Interviewer: The target is the MGS-like domain of the arginine-specific carbamoyl phosphate synthase large chain from Geobacillus stearothermophilus.

Target sequence: PYLQKKANANEVYVIGNIDAELEAEMTAKQLTIVADVPFSDWVKRDTALAVIDLGKEEGEANKRMTALSRQLLVFTERETLKLFLQALDVDHLDVQPIHGWLEKKKQA

Starting antibody Fv, numbered sequentially along each chain: VH: QVQLVQSGAEVKKPGSSVKVSCKASGYDSDNSNIHWVRQAPGQGLEWIGVIYLVNGVTAYNQKFKGRATITADKSTSTAYMELSSLRSEDTAVYYCARHEGGISSENRIFKVWGQGTLVTVSS VL: QIQLTQSPSSLSASVGDRVTITCSASSSVYSMYWYQQKPGKAPKAWIYKTSNLASGVPSRFSGSGSGTDYTLTISSLQPEDFATYYCQQNLGPDKTFGGGTKVEIK

Modelled complex:
Amino acid sequence: PYLQKKANANEVYVIGNIDAELEAEMTAKQLTIVADVPFSDWVKRDTALAVIDLGKEEGEANKRMTALSRQLLVFTERETLKLFLQALDVDHLDVQPIHGWLEKKKQA
Amino acid sequence: QVQLVQSGAEVKKPGSSVKVSCKASGYDSDNSNIHWVRQAPGQGLEWIGVIYLVNGVTAYNQKFKGRATITADKSTSTAYMELSSLRSEDTAVYYCARHEGGISSENRIFKVWGQGTLVTVSS
Amino acid sequence: QIQLTQSPSSLSASVGDRVTITCSASSSVYSMYWYQQKPGKAPKAWIYKTSNLASGVPSRFSGSGSGTDYTLTISSLQPEDFATYYCQQNLGPDKTFGGGTKVEIK
Repeated sequence: PYLQKKANANEVYVIGNIDAELEAEMTAKQLTIVADVPFSDWVKRDTALAVIDLGKEEGEANKRMTALSRQLLVFTERETLKLFLQALDVDHLDVQPIHGWLEKKKQA
Repeated sequence: QVQLVQSGAEVKKPGSSVKVSCKASGYDSDNSNIHWVRQAPGQGLEWIGVIYLVNGVTAYNQKFKGRATITADKSTSTAYMELSSLRSEDTAVYYCARHEGGISSENRIFKVWGQGTLVTVSS
Repeated sequence: QIQLTQSPSSLSASVGDRVTITCSASSSVYSMYWYQQKPGKAPKAWIYKTSNLASGVPSRFSGSGSGTDYTLTISSLQPEDFATYYCQQNLGPDKTFGGGTKVEIK
């Protein structure tokens, strides 16, 4: 099955901060970094892809759990996030985007 | 405070290329994102692309892929934008600009701009 | 790529007039950014995050909007406000600008 429905999801919500290296990598992968909106407004959008909380903020567990319940990705470890970014492919060249990633998420 | 200083004006013939430099100086300049924006005479602003000095990662406006090449020398905190196969419509002032790092939306406005480099393409 | 349409493209107004410039996005954005540019000079950061004034910007300037529709307003136009104003969105890696609104003092 073709996963075109996931191609619209490109927004990553950052809790806390990310460094310049991660910002650069997300930019290169055409991801949109979101931080200035209420989480409850953002998490419901079909463009929402992932929540990034590398500090594992104590008061933010509800946001992480809400994201998981809506089948969004949640990254709390820098190395896991970097592996995900390395695996992403550029989606605008009729290449199978995010090879196997979305398939595995749907089967979980 | 970061400052951006650009190389001087250029006059070029169609078909040639131009390479404009942008040196970042001041606090934290080696972690700068350097964006390139051009403005043709009497026209608006057009984003060309970005380079991150921390790791050399680039991204380009699709319109300029294949003609624009953005590079950097991290040791001198200098970014370069090369535009090839020049045409008369490439006559413009070319700016470098940066936003502060981090996530807040304030950090993503271009607060610091170079002085601009006029590139004139004429036969 | 999100396209921004500014209106009007130019206007002439008298000192003291209230001036409103609009910026419409082709799809919803979370905020809008504004730059002021005077002839021969680089643009200056003017309004960030829709309604926040950059350092040194006079309080007669304000910004508002949400979704696809945003405005910059000058409550009482002054001679030094003669300039071109650009909106910008920075959702995602592409940084697109509006076409500009040239404000001339009549």

Designer: Every structure and outcome here is a model's prediction, plausible but unverified by measurement.

Interviewer: If VL Y30F/P93L were made, would binding suffer?

Designer: No, it is predicted to hold steady. Without its hydroxyl, VL F30 loses hydrogen bonds to target E11 and R45, but still lies against target V37 and R45. VL L93 gives up target Q30 and only grazes T27. Neither replacement is kept.

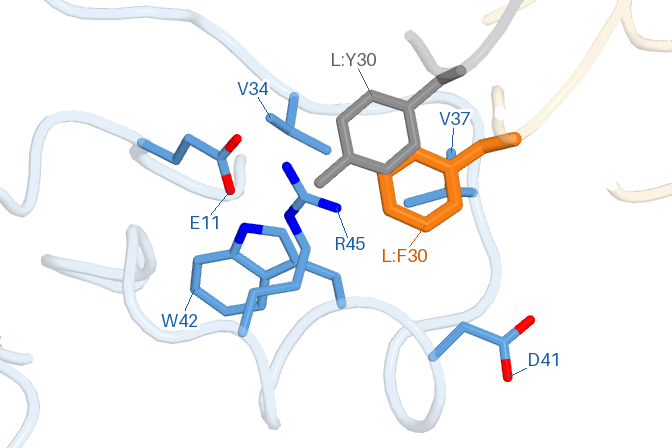
VL Y30F near target E11, V37 and R45, with the old side chain gray, the new one orange and target residues blue. These views use one predicted model apiece and draw its polar contacts as dashes; a bond that most other predictions lack is treated as absent in the text.

Interviewer: I need a binder at least as good as the parent sequence. Does VH V57I with VL Y30K clear that bar?

Designer: No, it is predicted to fall short, and the model cannot place it reliably. Trading a ring for a positive charge beside target R45 may be unfavorable, though the two replacements aren't separated.

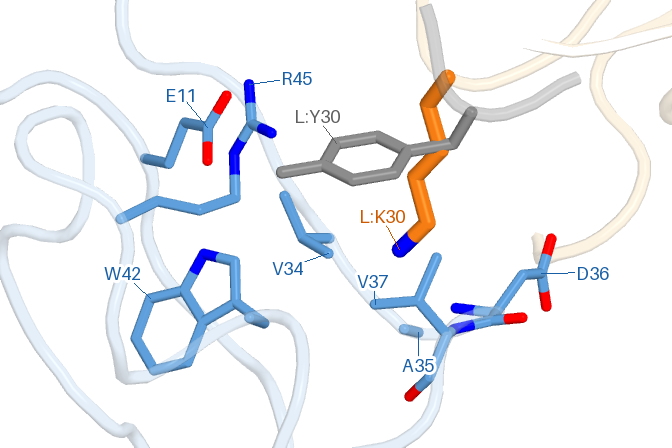
VL Y30K, laid onto the parent's pose, near target E11, V37 and R45.

Interviewer: I'm worried VH I103M with VL P93Q might wreck binding. Should I be?

Designer: No, predicted binding hardly changes. VH M103 keeps target I18 and I33, trading V14 and A35 for E23 and a backbone hydrogen bond to N17. VL Q93 still meets target Q30. The parent sequence stays.

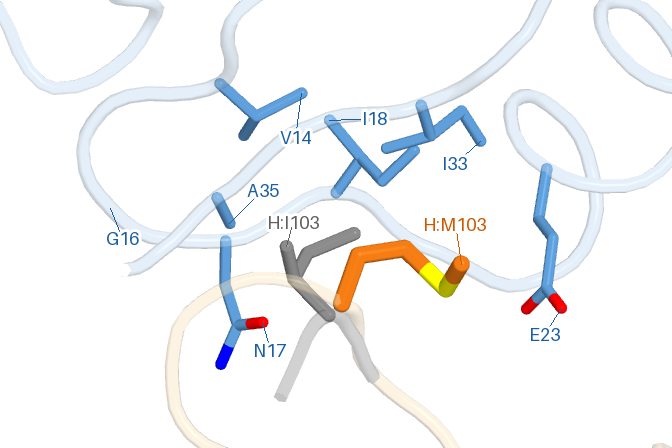
VH I103M among target V14, N17, I18 and I33.

Interviewer: Briefly, how does VH Y52R with VL L91K fare?

Designer: Far worse in the prediction, with no dependable pose. In the parent, VH Y52 covers target E23, A24 and T27 and hydrogen-bonds to T27, while VL L91 rests on target T32. Flexible, charged side chains probably replace that packing poorly.

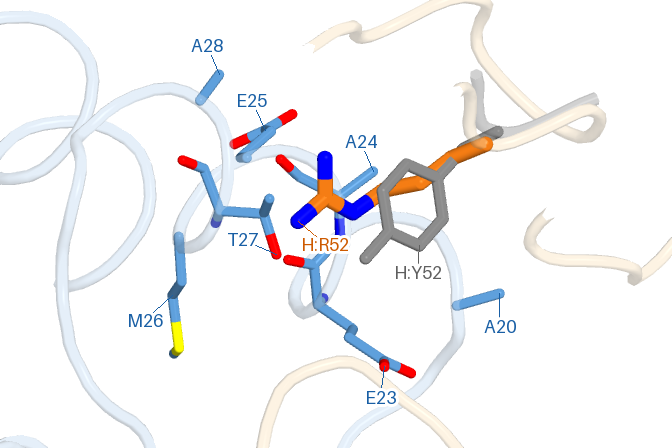
VH Y52R, laid onto the parent's pose, near target E23, A24 and T27.

Interviewer: Would binding suffer with VH I103V and VL Y30F?

Designer: No, it is predicted to improve, and this design becomes the parent sequence. The smaller VH V103 retains the hydrophobic patch of target V14, I18, I33 and A35. VL F30 loses its hydrogen bonds but nestles against target V34, V37, W42 and R45. Nonpolar fit may be better, though neither replacement earns the credit alone.

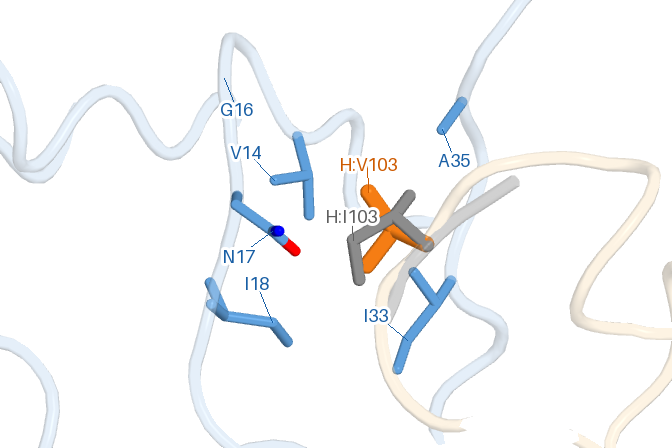
VH I103V beside target V14, I18, I33 and A35.

Interviewer: Does VH V57I/T58A/S104R at least match that new parent?

Designer: Yes, the model has it surpassing the parent, so all three carry forward. Where serine only brushed target D36, VH R104 forms a salt bridge with it and hydrogen-bonds to the target G16 backbone. VH I57 extends along the target helix from A24 to E25, while VH A58 remains marginal. The added contacts plausibly outweigh lost packing on target A35 and D36.

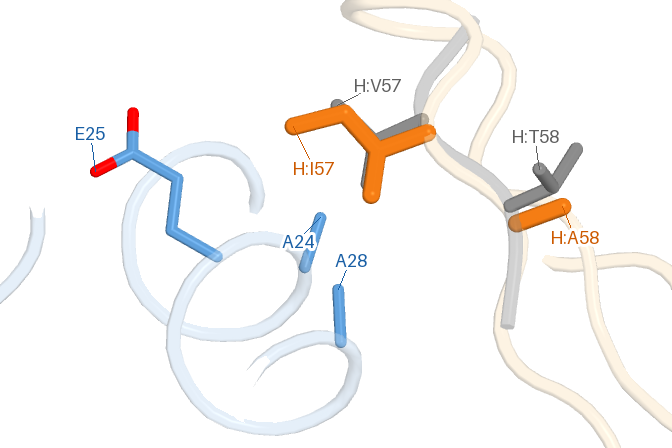
VH V57I/T58A beside target A24, E25 and A28.

Interviewer: Should I worry about VH G101M with VL L91H?

Designer: No, it seems to leave predicted binding alone. VL H91 keeps target T32 and adds hydrogen bonds, including one to target E11, while VH M101 just reaches target A20. The extra contacts bring no clear gain, and the parent stays.

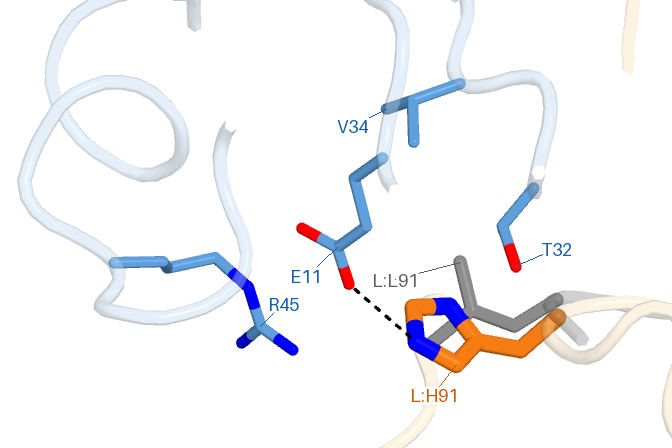
VL L91H near target E11 and T32.

Interviewer: How does VH V54F with VL L91H/P93L compare with the parent sequence?

Designer: It is predicted to fare worse. VH F54 spreads from target A20 onto E21 and A24, VL H91 hydrogen-bonds to target E11 and R45, and VL L93 keeps target Q30. However, VH I57 loses target E25, so the larger ring may disturb packing along the helix.

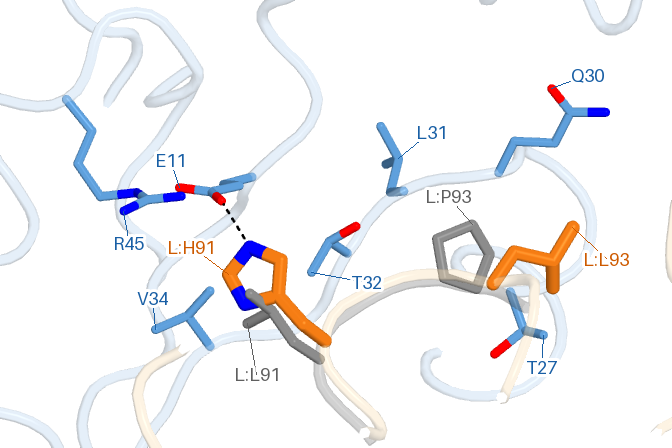
VL L91H/P93L near target E11, Q30, T32 and R45.

Interviewer: If VH R104S and VL L91H/P93L were made, would binding suffer?

Designer: Yes, severely, according to the model. VH S104 hydrogen-bonds to target D36 but loses the salt bridge and the bond to target G16. The VL replacements retain target T32 and Q30 and add a bond to E11, while VH A59 leaves target T27. Losing arginine may contribute, but it isn't isolated.

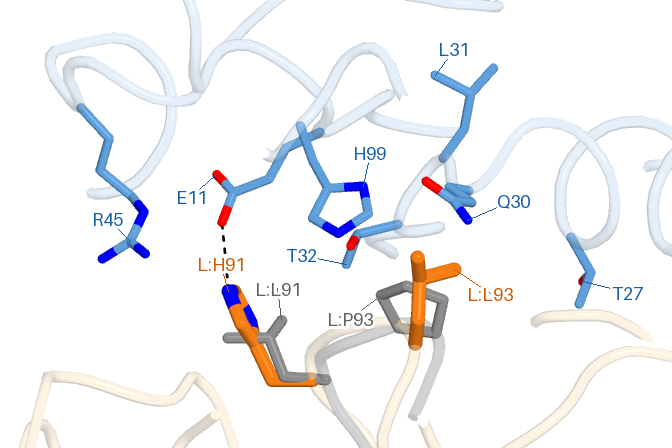
VL L91H/P93L near target E11, T27, Q30 and T32.

Interviewer: Does VH G102E with VL F30I/G92A clear the parent's bar?

Designer: No, it is expected to fall far short. VL I30 keeps the ring's partners, and neither glycine replacement gains much contact. Meanwhile, VH V103 loses target V14 and E23. Perhaps the loops need glycine's flexibility, or the new glutamate sits poorly near acidic target E23.

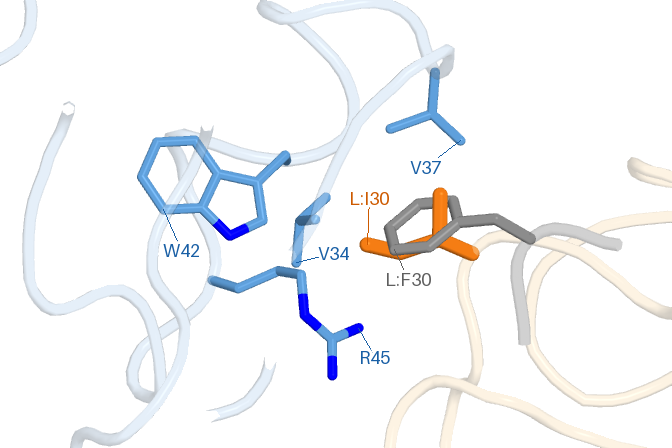
VL F30I beside target V34, V37 and R45.

Interviewer: Could VH Y52M with VL F30Y/L91H wreck binding?

Designer: Yes, binding is predicted to worsen sharply. VH M52 loses packing on target E23 and the hydrogen bond to target T27. VL Y30 and H91 both bond to target E11, yet don't rescue the design. That suggests the VH tyrosine matters.

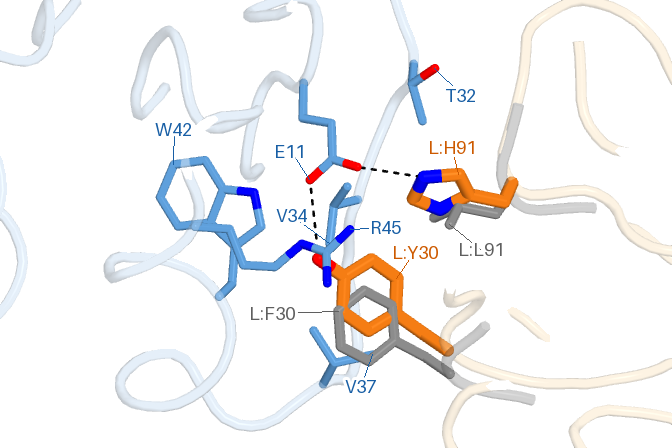
VL F30Y/L91H near target E11, T32 and R45.

Interviewer: How does VH R104S with VL P93L fare?

Designer: Worse, by the prediction. VH S104 loses arginine's bonds to target G16 and D36, and neighboring VH S105 loses its backbone bond to D36 too. VL L93 still meets target Q30, so a loosened CDR-H3 loop is a plausible cause.

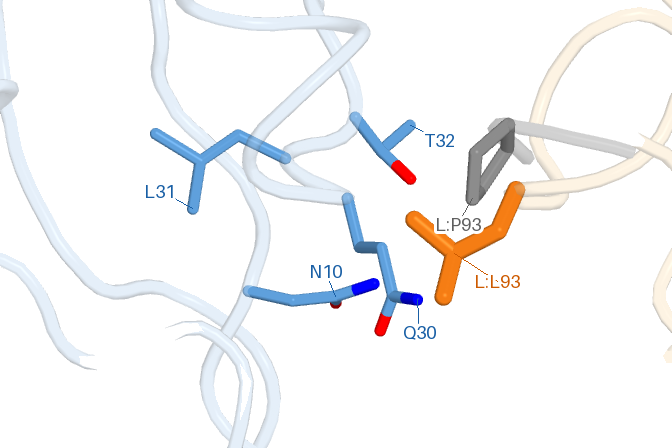
VL P93L near target Q30, L31 and T32.

Interviewer: Would binding suffer with VH N33V/R104S?

Designer: No, modelled binding holds about steady, and the parent stays. Neither new side chain touches the target consistently, but VH G102 gains a backbone hydrogen bond to target E23, which may compensate. The arginine's value apparently depends on context.

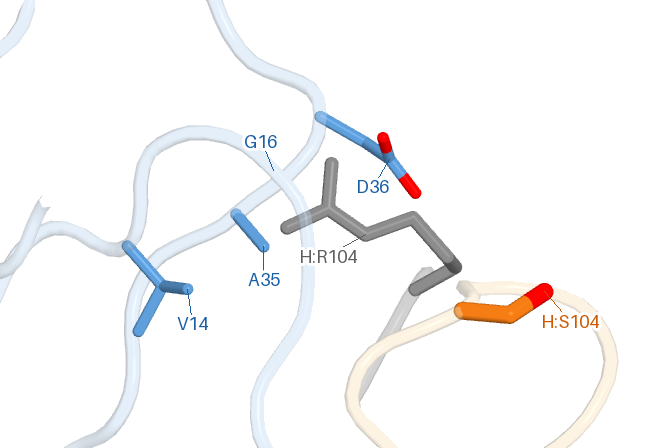
VH R104S near target G16 and D36.

Interviewer: Is VH V103F with VL F30H/G92E at least as good as the parent sequence?

Designer: No, it is predicted to be much worse. VH F103 adds target N17 and A35, but the more polar VL H30 loses target V34 and R45, keeping only V37. VL E92 merely skims target T32. Lost VL packing or excess bulk in CDR-H3 could be responsible.

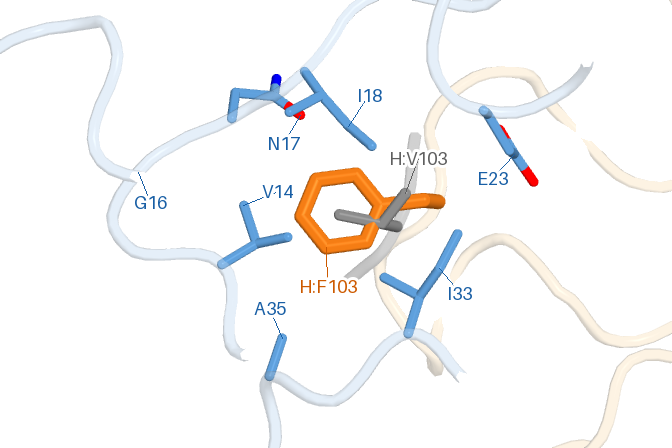
VH V103F among target V14, N17, I18, I33 and A35.

Interviewer: Should VH A59M/H99N with VL F30E worry me?

Designer: Yes, predicted binding drops steeply. VL E30 leaves target R45 and bonds to the target backbone at A35 and D36, bringing its negative charge close to D36's. The pose shifts: VH M59 moves from target T27 to A28, VH N99 makes no steady contact, and VH Y52 loses its bond to target T27. Charge repulsion may contribute.

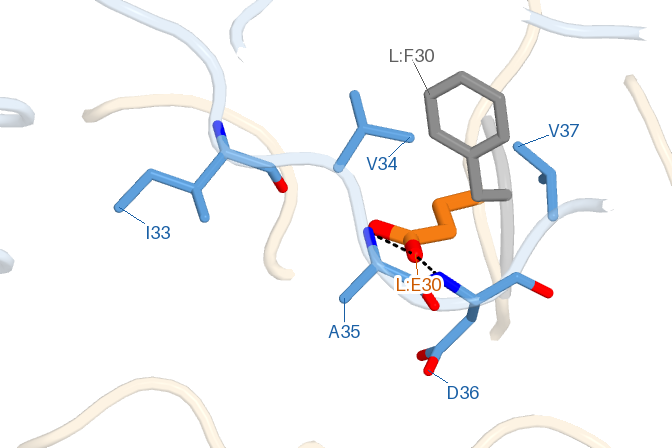
VL F30E, with the old binder laid onto the new pose, near target A35, D36 and V37.

Interviewer: How does VH D30N/E106R fare against the parent sequence?

Designer: It is computed to fare worse. Neither new residue holds a target contact, and VH V103 loses target E23. The contacts don't really explain the decline.

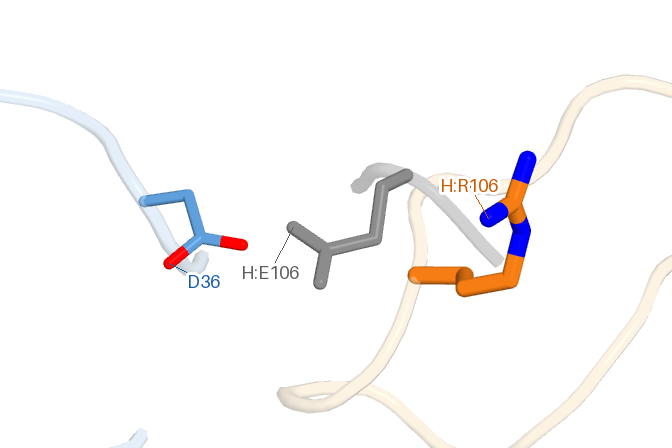
VH E106R with target D36.

Interviewer: Which design is best overall?

Designer: The one carrying VH V57I/T58A/I103V/S104R and VL Y30F. It is predicted to be far better than the start, with moderate confidence in its interface.

Its sequence: VH: QVQLVQSGAEVKKPGSSVKVSCKASGYDSDNSNIHWVRQAPGQGLEWIGVIYLVNGIAAYNQKFKGRATITADKSTSTAYMELSSLRSEDTAVYYCARHEGGVRSENRIFKVWGQGTLVTVSS VL: QIQLTQSPSSLSASVGDRVTITCSASSSVFSMYWYQQKPGKAPKAWIYKTSNLASGVPSRFSGSGSGTDYTLTISSLQPEDFATYYCQQNLGPDKTFGGGTKVEIK

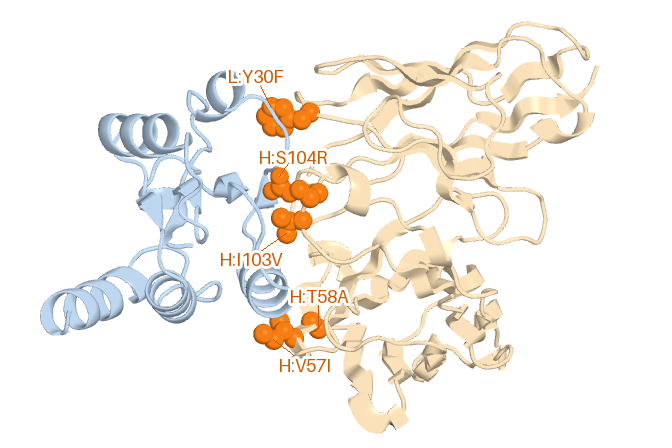
The final complex, with the target pale blue, the binder pale orange and side chains that differ from the start as orange spheres.

Interviewer: What does this target want from a binder?

Designer: Along the target helix, the predictions favor VH Y52, with its ring and hydroxyl, supported by aliphatic VH V54, I57 and A59. They favor compact, hydrophobic VH V103 against target V14, I18 and I33, and usually positive VH R104 at target D36, beside the VH S105 backbone bond. VL F30 suits the target V34, V37 and R45 patch, with VL L91 and P93 at more tolerant positions.

Since the replacements come in groups, the warnings are tentative. The predictions disfavor replacing VH Y52, putting charge or histidine at VL position 30, and replacing the loop glycines VH G102 and VL G92. Extra hydrogen bonds alone don't ensure better predicted binding.